# Reshaping a minibinder against a ferritin-like protein

Our target is a ferritin-like domain-containing protein from Halobacteroidaceae: MKNSPLDLAIELEKKGHEYYQKHAATAENPLAKKVLSSLASQELDHIDDIKEIAEGKKLFDPDSDQAIDDLEAEVKEVFNNFSKQERQGWKAENKKVYEHAMKLEKDIYETYQQLAEEAEDEDQKKFFQSLMKEESKHLEAIENVYFYLTKPKEWLAQEESKVWNWMNL

We start from this 86-residue minibinder: SPFAGLSDRELGERLVALYREAKDAGRDPSEEVFPGVTSGELKRFAAYRRAREEEMDPFSPEARLYREAVRKARFAAPRAERRERQ

Computed backbone of the complex, before any changes:
Amino acid sequence: MKNSPLDLAIELEKKGHEYYQKHAATAENPLAKKVLSSLASQELDHIDDIKEIAEGKKLFDPDSDQAIDDLEAEVKEVFNNFSKQERQGWKAENKKVYEHAMKLEKDIYETYQQLAEEAEDEDQKKFFQSLMKEESKHLEAIENVYFYLTKPKEWLAQEESKVWNWMNL
Amino acid sequence: SPFAGLSDRELGERLVALYREAKDAGRDPSEEVFPGVTSGELKRFAAYRRAREEEMDPFSPEARLYREAVRKARFAAPRAERRERQ
């Protein structure tokens, strides 16, 4: 353990970015591809935020939901661009990809939890708590994709369902 | 409704317990857990899950179970209520 806690967090976010980008590039399911691509981009945003706050260049804004709102809109567009019959032809993806992704998100979440617990400054504590919340949203997004890949009958029946049950409720 | 008169907590805890029992038994819980559940009761369940999860480790097996159960309920409830209106 030679790096600062912030350096560890950046390295885990880089690992997350590389993992999501790799699997987004090969995903054949349009929903899975969209979600993995969005998570890859959000990991880069987290790295930028950590660096800017550590350098004193940016005030933390805990109320930003922009990346999640953008993902929700893109997922809705995927559903709108494909008929129910076309979606029936979407292939199952490798489930182990998503199981590993969940483990990765757990490692990132726990790292931010430790950073929040060790923070002596209330603003830093709130910053890490907001990153914990963002990684919890990543977990739910991955679980939503995993659920849809493993339950195609429910998937195909849902005109009223939401891909992101926490984004619009 | 077999869930009539339950508080939000009692309803949510009951539905999660039924889902867990069905899952542990290898049954498809969406068709067995939710017969007779109304759309309004399932909306209360989703709200209960969200409130409960604010107080949990989201990576715990219990939190995952709540999210799984609500996902299943969402796919069943709108179709069940639509049929009841006809």
């Amino acid at each position: 353990m030679k790096n600062s806690p912030l350096d560890l967090a950046i390295e885990l976010e880089k690992k997350g970015h590389e993992y999501y980008q790799k699997h987004a590039a090969t995903a054949e399911n349009p929903l899975a591809k969209k979600v993995l691509s969005s998570l890859a981009s959000q990991e880069l945003d987290h790295i930028d935020d950590i660096k800017e706050i550590a350098e004193g260049k940016k005030l933390f804004d805990p109320d930003s939901d922009q990346a999640i709102d953008d993902l929700e809109a893109e997922v809705k567009e995927v559903f709108n661009n494909f008929s129910k019959q076309e979606r029936q032809g979407w292939k199952a993806e490798n489930k182990k990809v998503y199981e590993h992704a969940m483990k990765l998100e757990k490692d990132i979440y726990e790292t931010y939890q430790q950073l929040a617990e060790e923070a002596e400054d209330e603003d830093q504590k709130k910053f890490f708590q907001s990153l914990m919340k963002e990684e919890s949203k990543h977990l739910e997004a991955i679980e939503n994709v995993y659920f849809y890949l493993t339950k195609p009958k429910e998937w195909l029946a849902q005109e009223e369902s939401k891909v992101w049950n926490w984004m619009n409720l | 409704s077999p869930f009539a008169g339950l508080s939000d907590r009692e309803l949510g805890e009951r539905l999660v317990a039924l889902y867990r029992e069905a899952k542990d038994a290898g049954r498809d819980p969406s068709e067995e857990v939710f017969p007779g559940v109304t759309s309004g009761e399932l909306k209360r369940f989703a709200a209960y899950r969200r409130a409960r999860e604010e107080e949990m480790d989201p990576f715990s097996p219990e939190a995952r179970l709540y999210r799984e159960a609500v996902r299943k309920a969402r796919f069943a409830a709108p179709r069940a209520e639509r049929r009841e209106r006809q």

The site is mostly helical. One patch of the target includes Glu105, Lys106, Tyr109 and Leu139, and faces a binder loop. Next comes an acidic stretch around Glu140 and Glu143, facing arginines on binder helices 3 and 4. Helix 4 continues past the target's Phe147 toward Lys151, Pro152, Glu154 and Trp155, and the target's terminal Leu169 lies nearby.

The structures and binding outcomes we will discuss are all computed, and none has been measured. We compare each mutant with the baseline, meaning the best design so far.

## Around the target's Phe147 and Glu154

We begin with three edits to the binder: Ser30→Arg, Arg64→Gln and Phe75→Tyr. Ser30, in helix 2, has no consistent partner. In helix 4, Arg64 grazes the target's Met102, Glu143 and Tyr146, while Phe75 rests against Phe147, Glu154 and Gln158.

Predicted binding is weaker, so we keep the starting design. The mutant cannot be placed reliably on the target, which leaves us no contacts to read and no way to single out one edit.

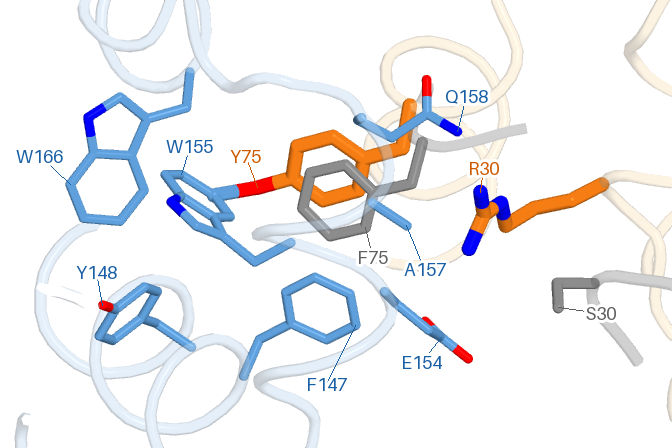
Phe75→Tyr and Ser30→Arg, with old side chains in gray, new ones in orange, and target residues including Phe147, Glu154 and Trp155 in blue. The close-ups each come from a single predicted structure, whose polar contacts are dashed; only those that persist from model to model count as bonds in the text.

Now take Ser30→Phe alone, replacing that small, unengaged serine with an aromatic ring. This mutant scores below the baseline and is set aside. Its position on the target is also uncertain, so contacts cannot explain the loss.

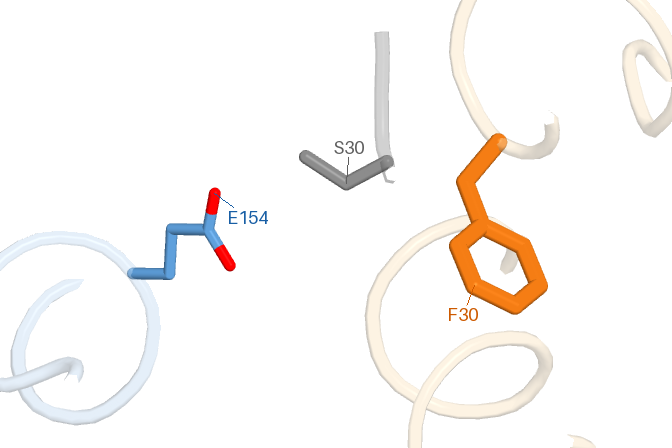
Ser30→Phe, shown with the target's Glu154.

Next is Lys72→Tyr, in helix 4. The binder's lysine lies against the target's Phe147, with its positive charge close to that of the target's Lys151.

Predicted binding is far stronger, and this becomes our baseline. The tyrosine keeps the contact with Phe147, the binder shifts position, and its Arg49 now reaches the target's Leu169. The likely explanation has two parts: we remove a repulsion between lysines, and we give an aromatic target residue an aromatic partner.

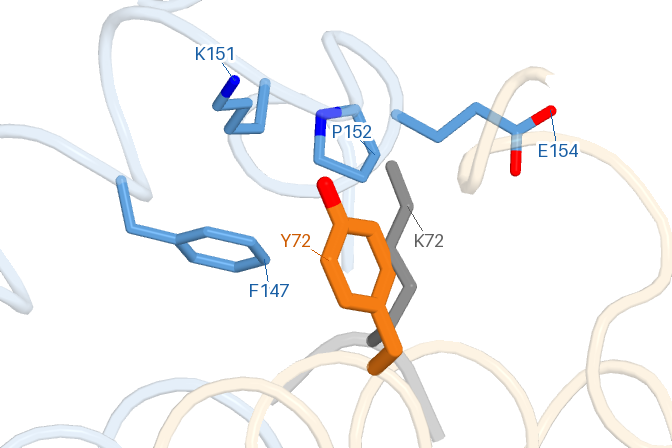
Lys72→Tyr, with the target's Phe147, Lys151, Pro152 and Glu154.

Move one residue back, to Arg71→Tyr. This arginine forms a salt bridge with the target's Glu143, donates a hydrogen bond to Asn144, and lies against Phe147 and Leu169.

The edit is predicted to weaken binding, so arginine stays. The tyrosine touches the target's Asn144, Phe147, Tyr148 and Trp166, and hydrogen-bonds to the backbone of Tyr148. But the salt bridge is gone, and the binder's Tyr72 leaves Phe147 for Lys151. The new contacts apparently do not repay those losses.

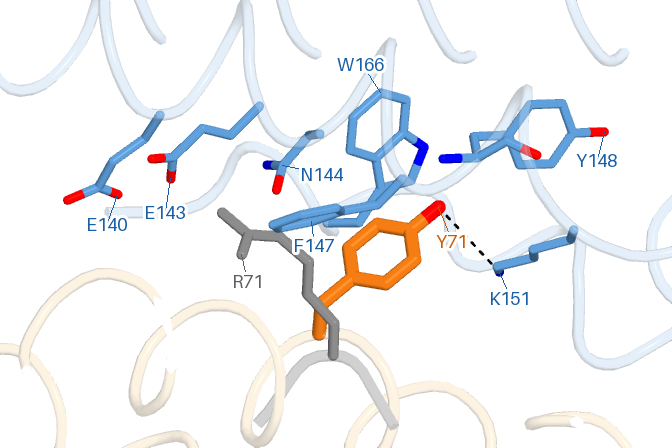
Arg71→Tyr among target residues including Glu143, Asn144, Phe147 and Tyr148.

## The loop beside the target's Tyr109

Consider Phe59→Leu, in the binder loop. The phenylalanine ring sits among the target's Glu105, Lys106, Tyr109 and Leu139.

This mutant scores far below the baseline, and we discard it. Leucine still touches Lys106 and Tyr109 and picks up Glu110, but it loses Glu105 and Leu139. Hydrophobicity alone seems insufficient here. A broad, flat ring probably spans this patch in a way that a smaller, branched side chain cannot.

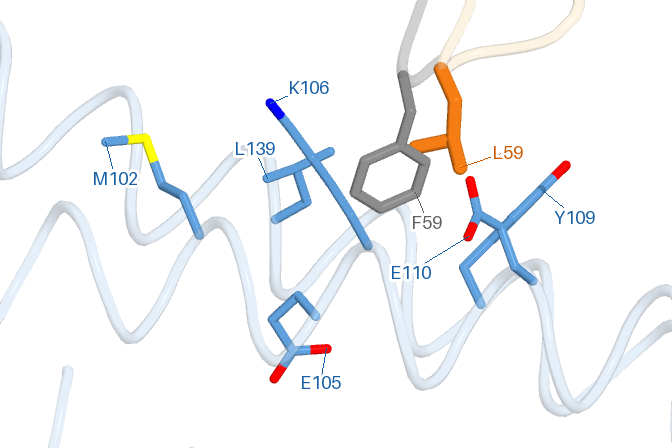
Phe59→Leu, with target residues including Glu105, Lys106, Tyr109 and Leu139.

## Helices 3 and 4, from the acidic stretch to the target's tail

Back in helix 4, Arg71→Phe replaces the arginine that pairs with the target's Glu143 and hydrogen-bonds to Asn144.

Predicted binding is reduced, and the baseline stands. The ring meets the target's Asn144, Phe147 and Tyr148 but can make neither polar bond, and the binder's Tyr72 again loses Phe147. Both aromatic replacements suggest that arginine does two jobs: it complements the acidic surface and leaves room for its neighbor.

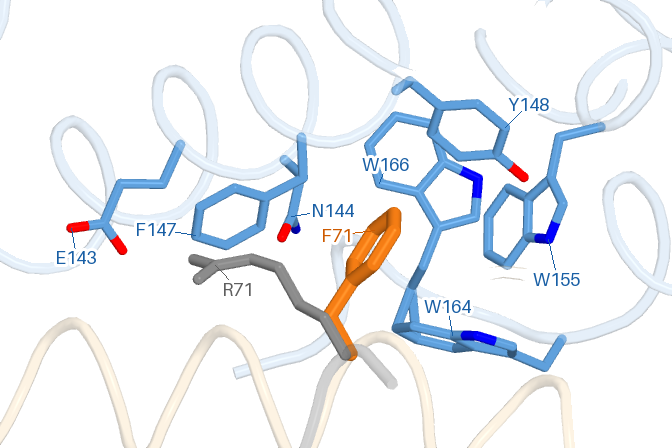
Arg71→Phe, with target residues including Glu143, Asn144, Phe147 and Tyr148.

In helix 3, Glu54→Asp shortens a side chain that only brushes the target's Lys133. Predicted binding is essentially unchanged, and we keep glutamate. The aspartate has no lasting partner, and the binder's Arg50 takes over from Arg74 against the target's Leu169. The faint contact with Lys133 probably contributes little.

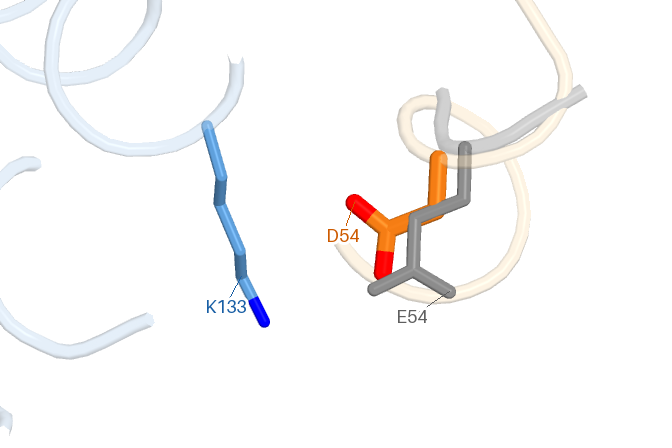
Glu54→Asp, shown with the target's Lys133.

The next mutant combines Ala47→Leu, Phe75→Val and Pro78→Leu. Ala47, in helix 3, makes no regular contact. In helix 4, Phe75 now lies against the target's Pro152, Glu154 and Trp155, and Pro78 just reaches Gln158.

It scores about level with the baseline and is not carried forward. Leu47 meets the target's Leu169, Val75 keeps only Trp155, and Leu78 finds Val163. The binder's Arg79 also gains a salt bridge to Glu154, while its Arg49 lets go of Leu169. Gains and losses may cancel, or each may matter little.

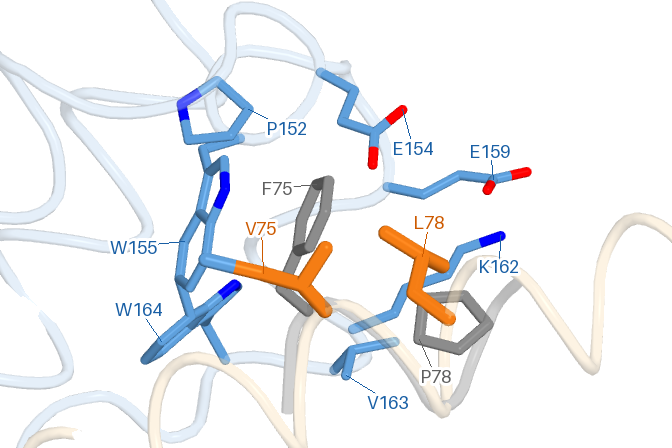
Phe75→Val and Pro78→Leu, with target residues including Pro152, Trp155 and Val163.

What about Arg49→Tyr? This helix 3 arginine makes a salt bridge with the target's Glu140, hydrogen-bonds to the backbone of Asn168 and Leu169, and leans on Leu169.

The mutant is predicted to bind about as well as the baseline, which we retain. Yet the tyrosine only skims Glu140 and Leu169. Compare that with position 71: two arginines can look similarly well connected, and one can still be dispensable. Perhaps bonds to a chain end are worth less because such ends tend to be mobile.

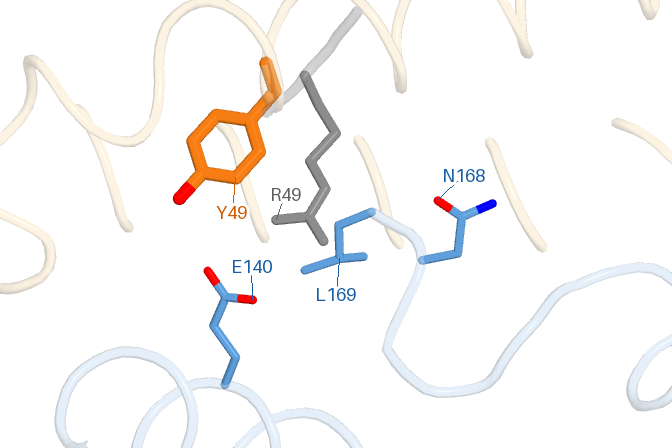
Arg49→Tyr, with the target's Glu140, Asn168 and Leu169.

Now we have Arg50→Leu, Tyr72→Lys and Arg74→Lys together. Arg50 sits near a like charge, the target's Lys137. Tyr72 rests on the target's Phe147, and Arg74 on Trp155, Asn165 and Leu169.

Predicted binding is far weaker, and none of these edits is kept. Leu50 finds no partner, Lys74 retains only Leu169, and Lys72 pairs with the target's Glu154. The binder shifts, and its Arg71 loses the salt bridge to Glu143. Given the earlier single edit at 72, losing the tyrosine is a likely cause, although the other edits may contribute.

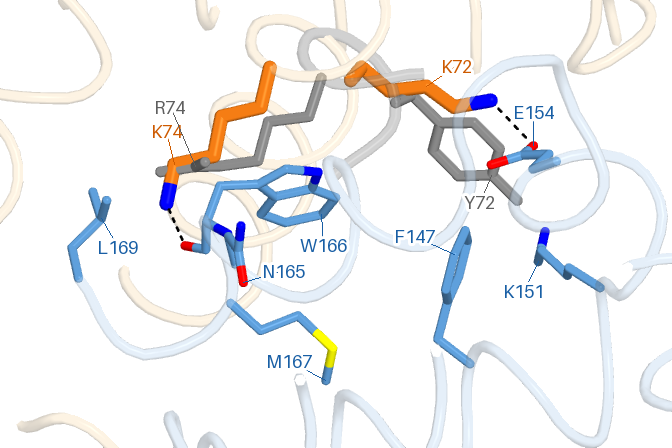
Arg74→Lys and Tyr72→Lys, with target residues including Phe147, Lys151, Glu154 and Leu169.

## Back at the loop

Phe59→Asn puts a small polar amide in place of the ring that contacts the target's Glu105, Lys106, Tyr109 and Leu139.

This mutant is predicted to bind far worse, so phenylalanine stays. No dependable bound arrangement emerges. Taken with the leucine result, this suggests that the ring anchors the loop by covering Tyr109, Leu139 and the nonpolar stems of their charged neighbors.

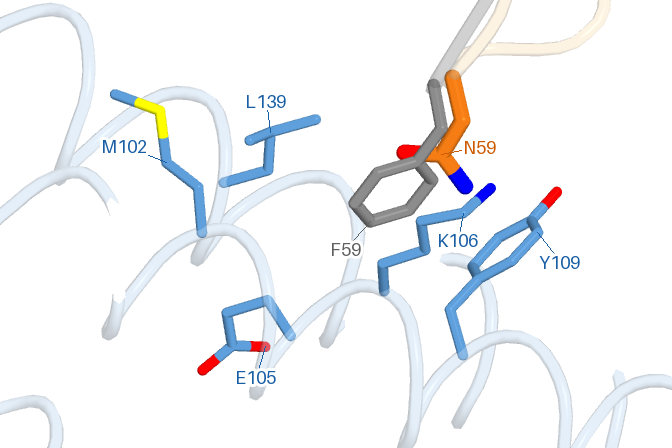
Phe59→Asn, laid onto the baseline's pose, with target residues including Glu105, Lys106, Tyr109 and Leu139.

## Around the target's Glu140 and Glu154

Here we combine Ser30→Phe, Glu53→Val and Phe75→Val. In this baseline, Ser30 grazes the target's Pro152. Glu53, in helix 3, is close to the similarly charged Glu140 of the target, and Phe75 contacts Pro152, Glu154 and Trp155.

Predicted binding is improved, and all three edits enter the baseline. Phe30 lies against the target's Glu154, Val75 touches Phe147 and Glu154, and Val53 has no stable contact. The binder's Arg49 loses its salt bridge to Glu140 and its packing against Leu169.

Relieving repulsion near Glu140 is a plausible reason, but no mutant isolates it. Remember that Ser30→Phe alone scores below the starting design, so its effect may depend on the residues around it.

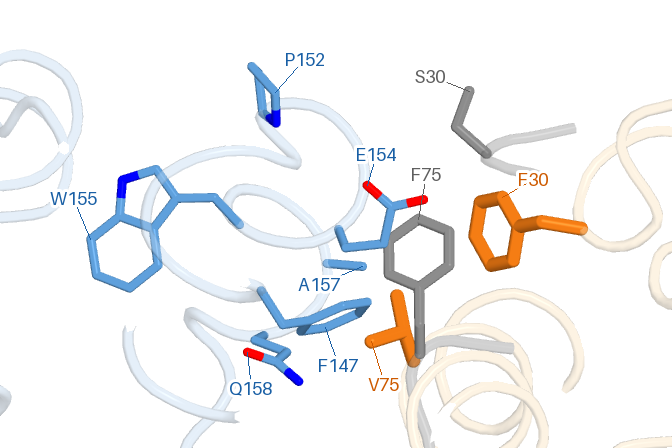
Phe75→Val and Ser30→Phe, with target residues including Phe147, Pro152, Glu154 and Trp155.

## Along helices 1 and 4

Tyr19→Phe removes a hydroxyl from a helix 1 residue that has no regular contact with the target. Predicted binding stays about the same, and we keep tyrosine. The phenylalanine is equally unengaged, which probably explains the result.

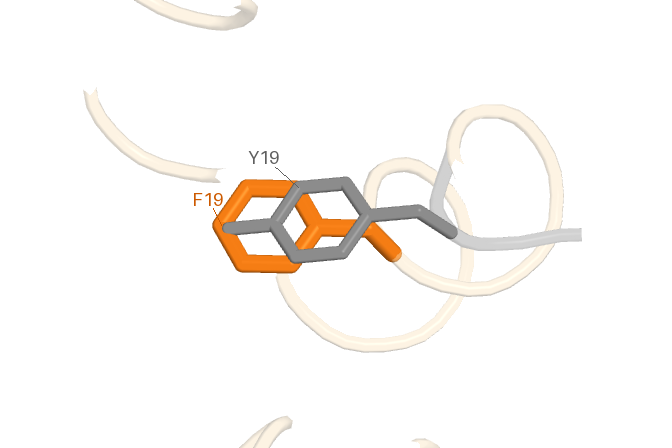
Tyr19→Phe, with no target residue near enough to draw.

Toward the end of helix 4, Arg82→Lys changes a residue that forms a salt bridge with the target's Glu160. The mutant scores roughly even with the baseline and is not adopted. Lysine keeps the charge but loses the bridge, suggesting that this outlying pair adds little.

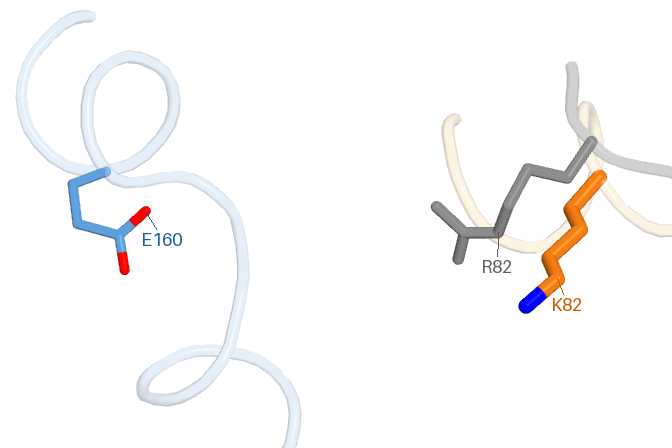
Arg82→Lys, shown with the target's Glu160.

Also in helix 4, Glu68→Asp shortens an acidic residue with no consistent target partner. The edit is predicted to strengthen binding, and we keep it. Aspartate lightly touches the target's Phe147, and the binder's Arg64 now settles against Met102. The shorter side chain may help the helix seat itself, though these small changes do not clearly explain the gain.

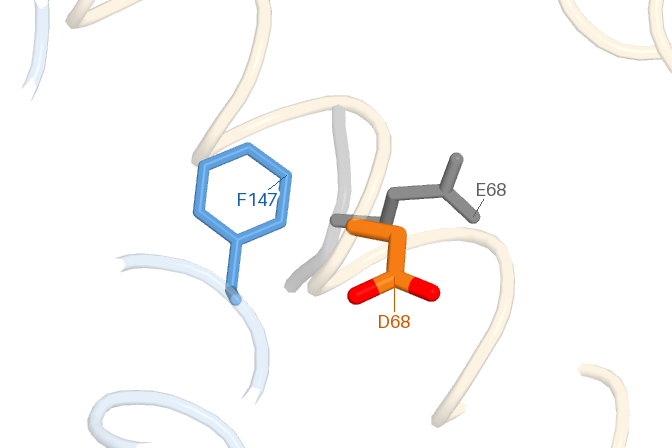
Glu68→Asp, shown with the target's Phe147.

## The whole interface

That mutant is our best design overall. It carries Ser30→Phe, Glu53→Val, Glu68→Asp, Lys72→Tyr and Phe75→Val. Its interface is modelled with confidence, and its predicted binding is far stronger than that of the starting design.

Here is its sequence: SPFAGLSDRELGERLVALYREAKDAGRDPFEEVFPGVTSGELKRFAAYRRARVEEMDPFSPEARLYRDAVRYARVAAPRAERRERQ

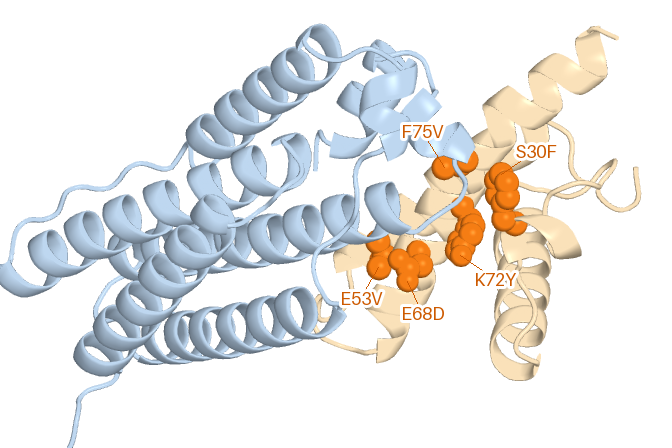
The final complex, with the target in pale blue, the binder in pale orange, and side chains that differ from the start as orange spheres.

So what does this target want? The predictions favor phenylalanine at binder position 59, spanning the target's Tyr109 patch. They favor arginine at 71, bonded to the target's Glu143 and Asn144, and tyrosine at 72, against the target's Phe147. Around those positions, they prefer aspartate to glutamate at 68, and they favor Phe30, Val53 and Val75 as a set. Positions 19, 49, 54 and 82 tolerate the replacements tried.

They argue against a smaller aliphatic or polar residue at 59, an aromatic ring at 71, and a lysine at 72, near the target's Lys151. The pattern they favor at the heart of this site is a ring against each of the two aromatic patches, with positive charge facing the acidic stretch between them.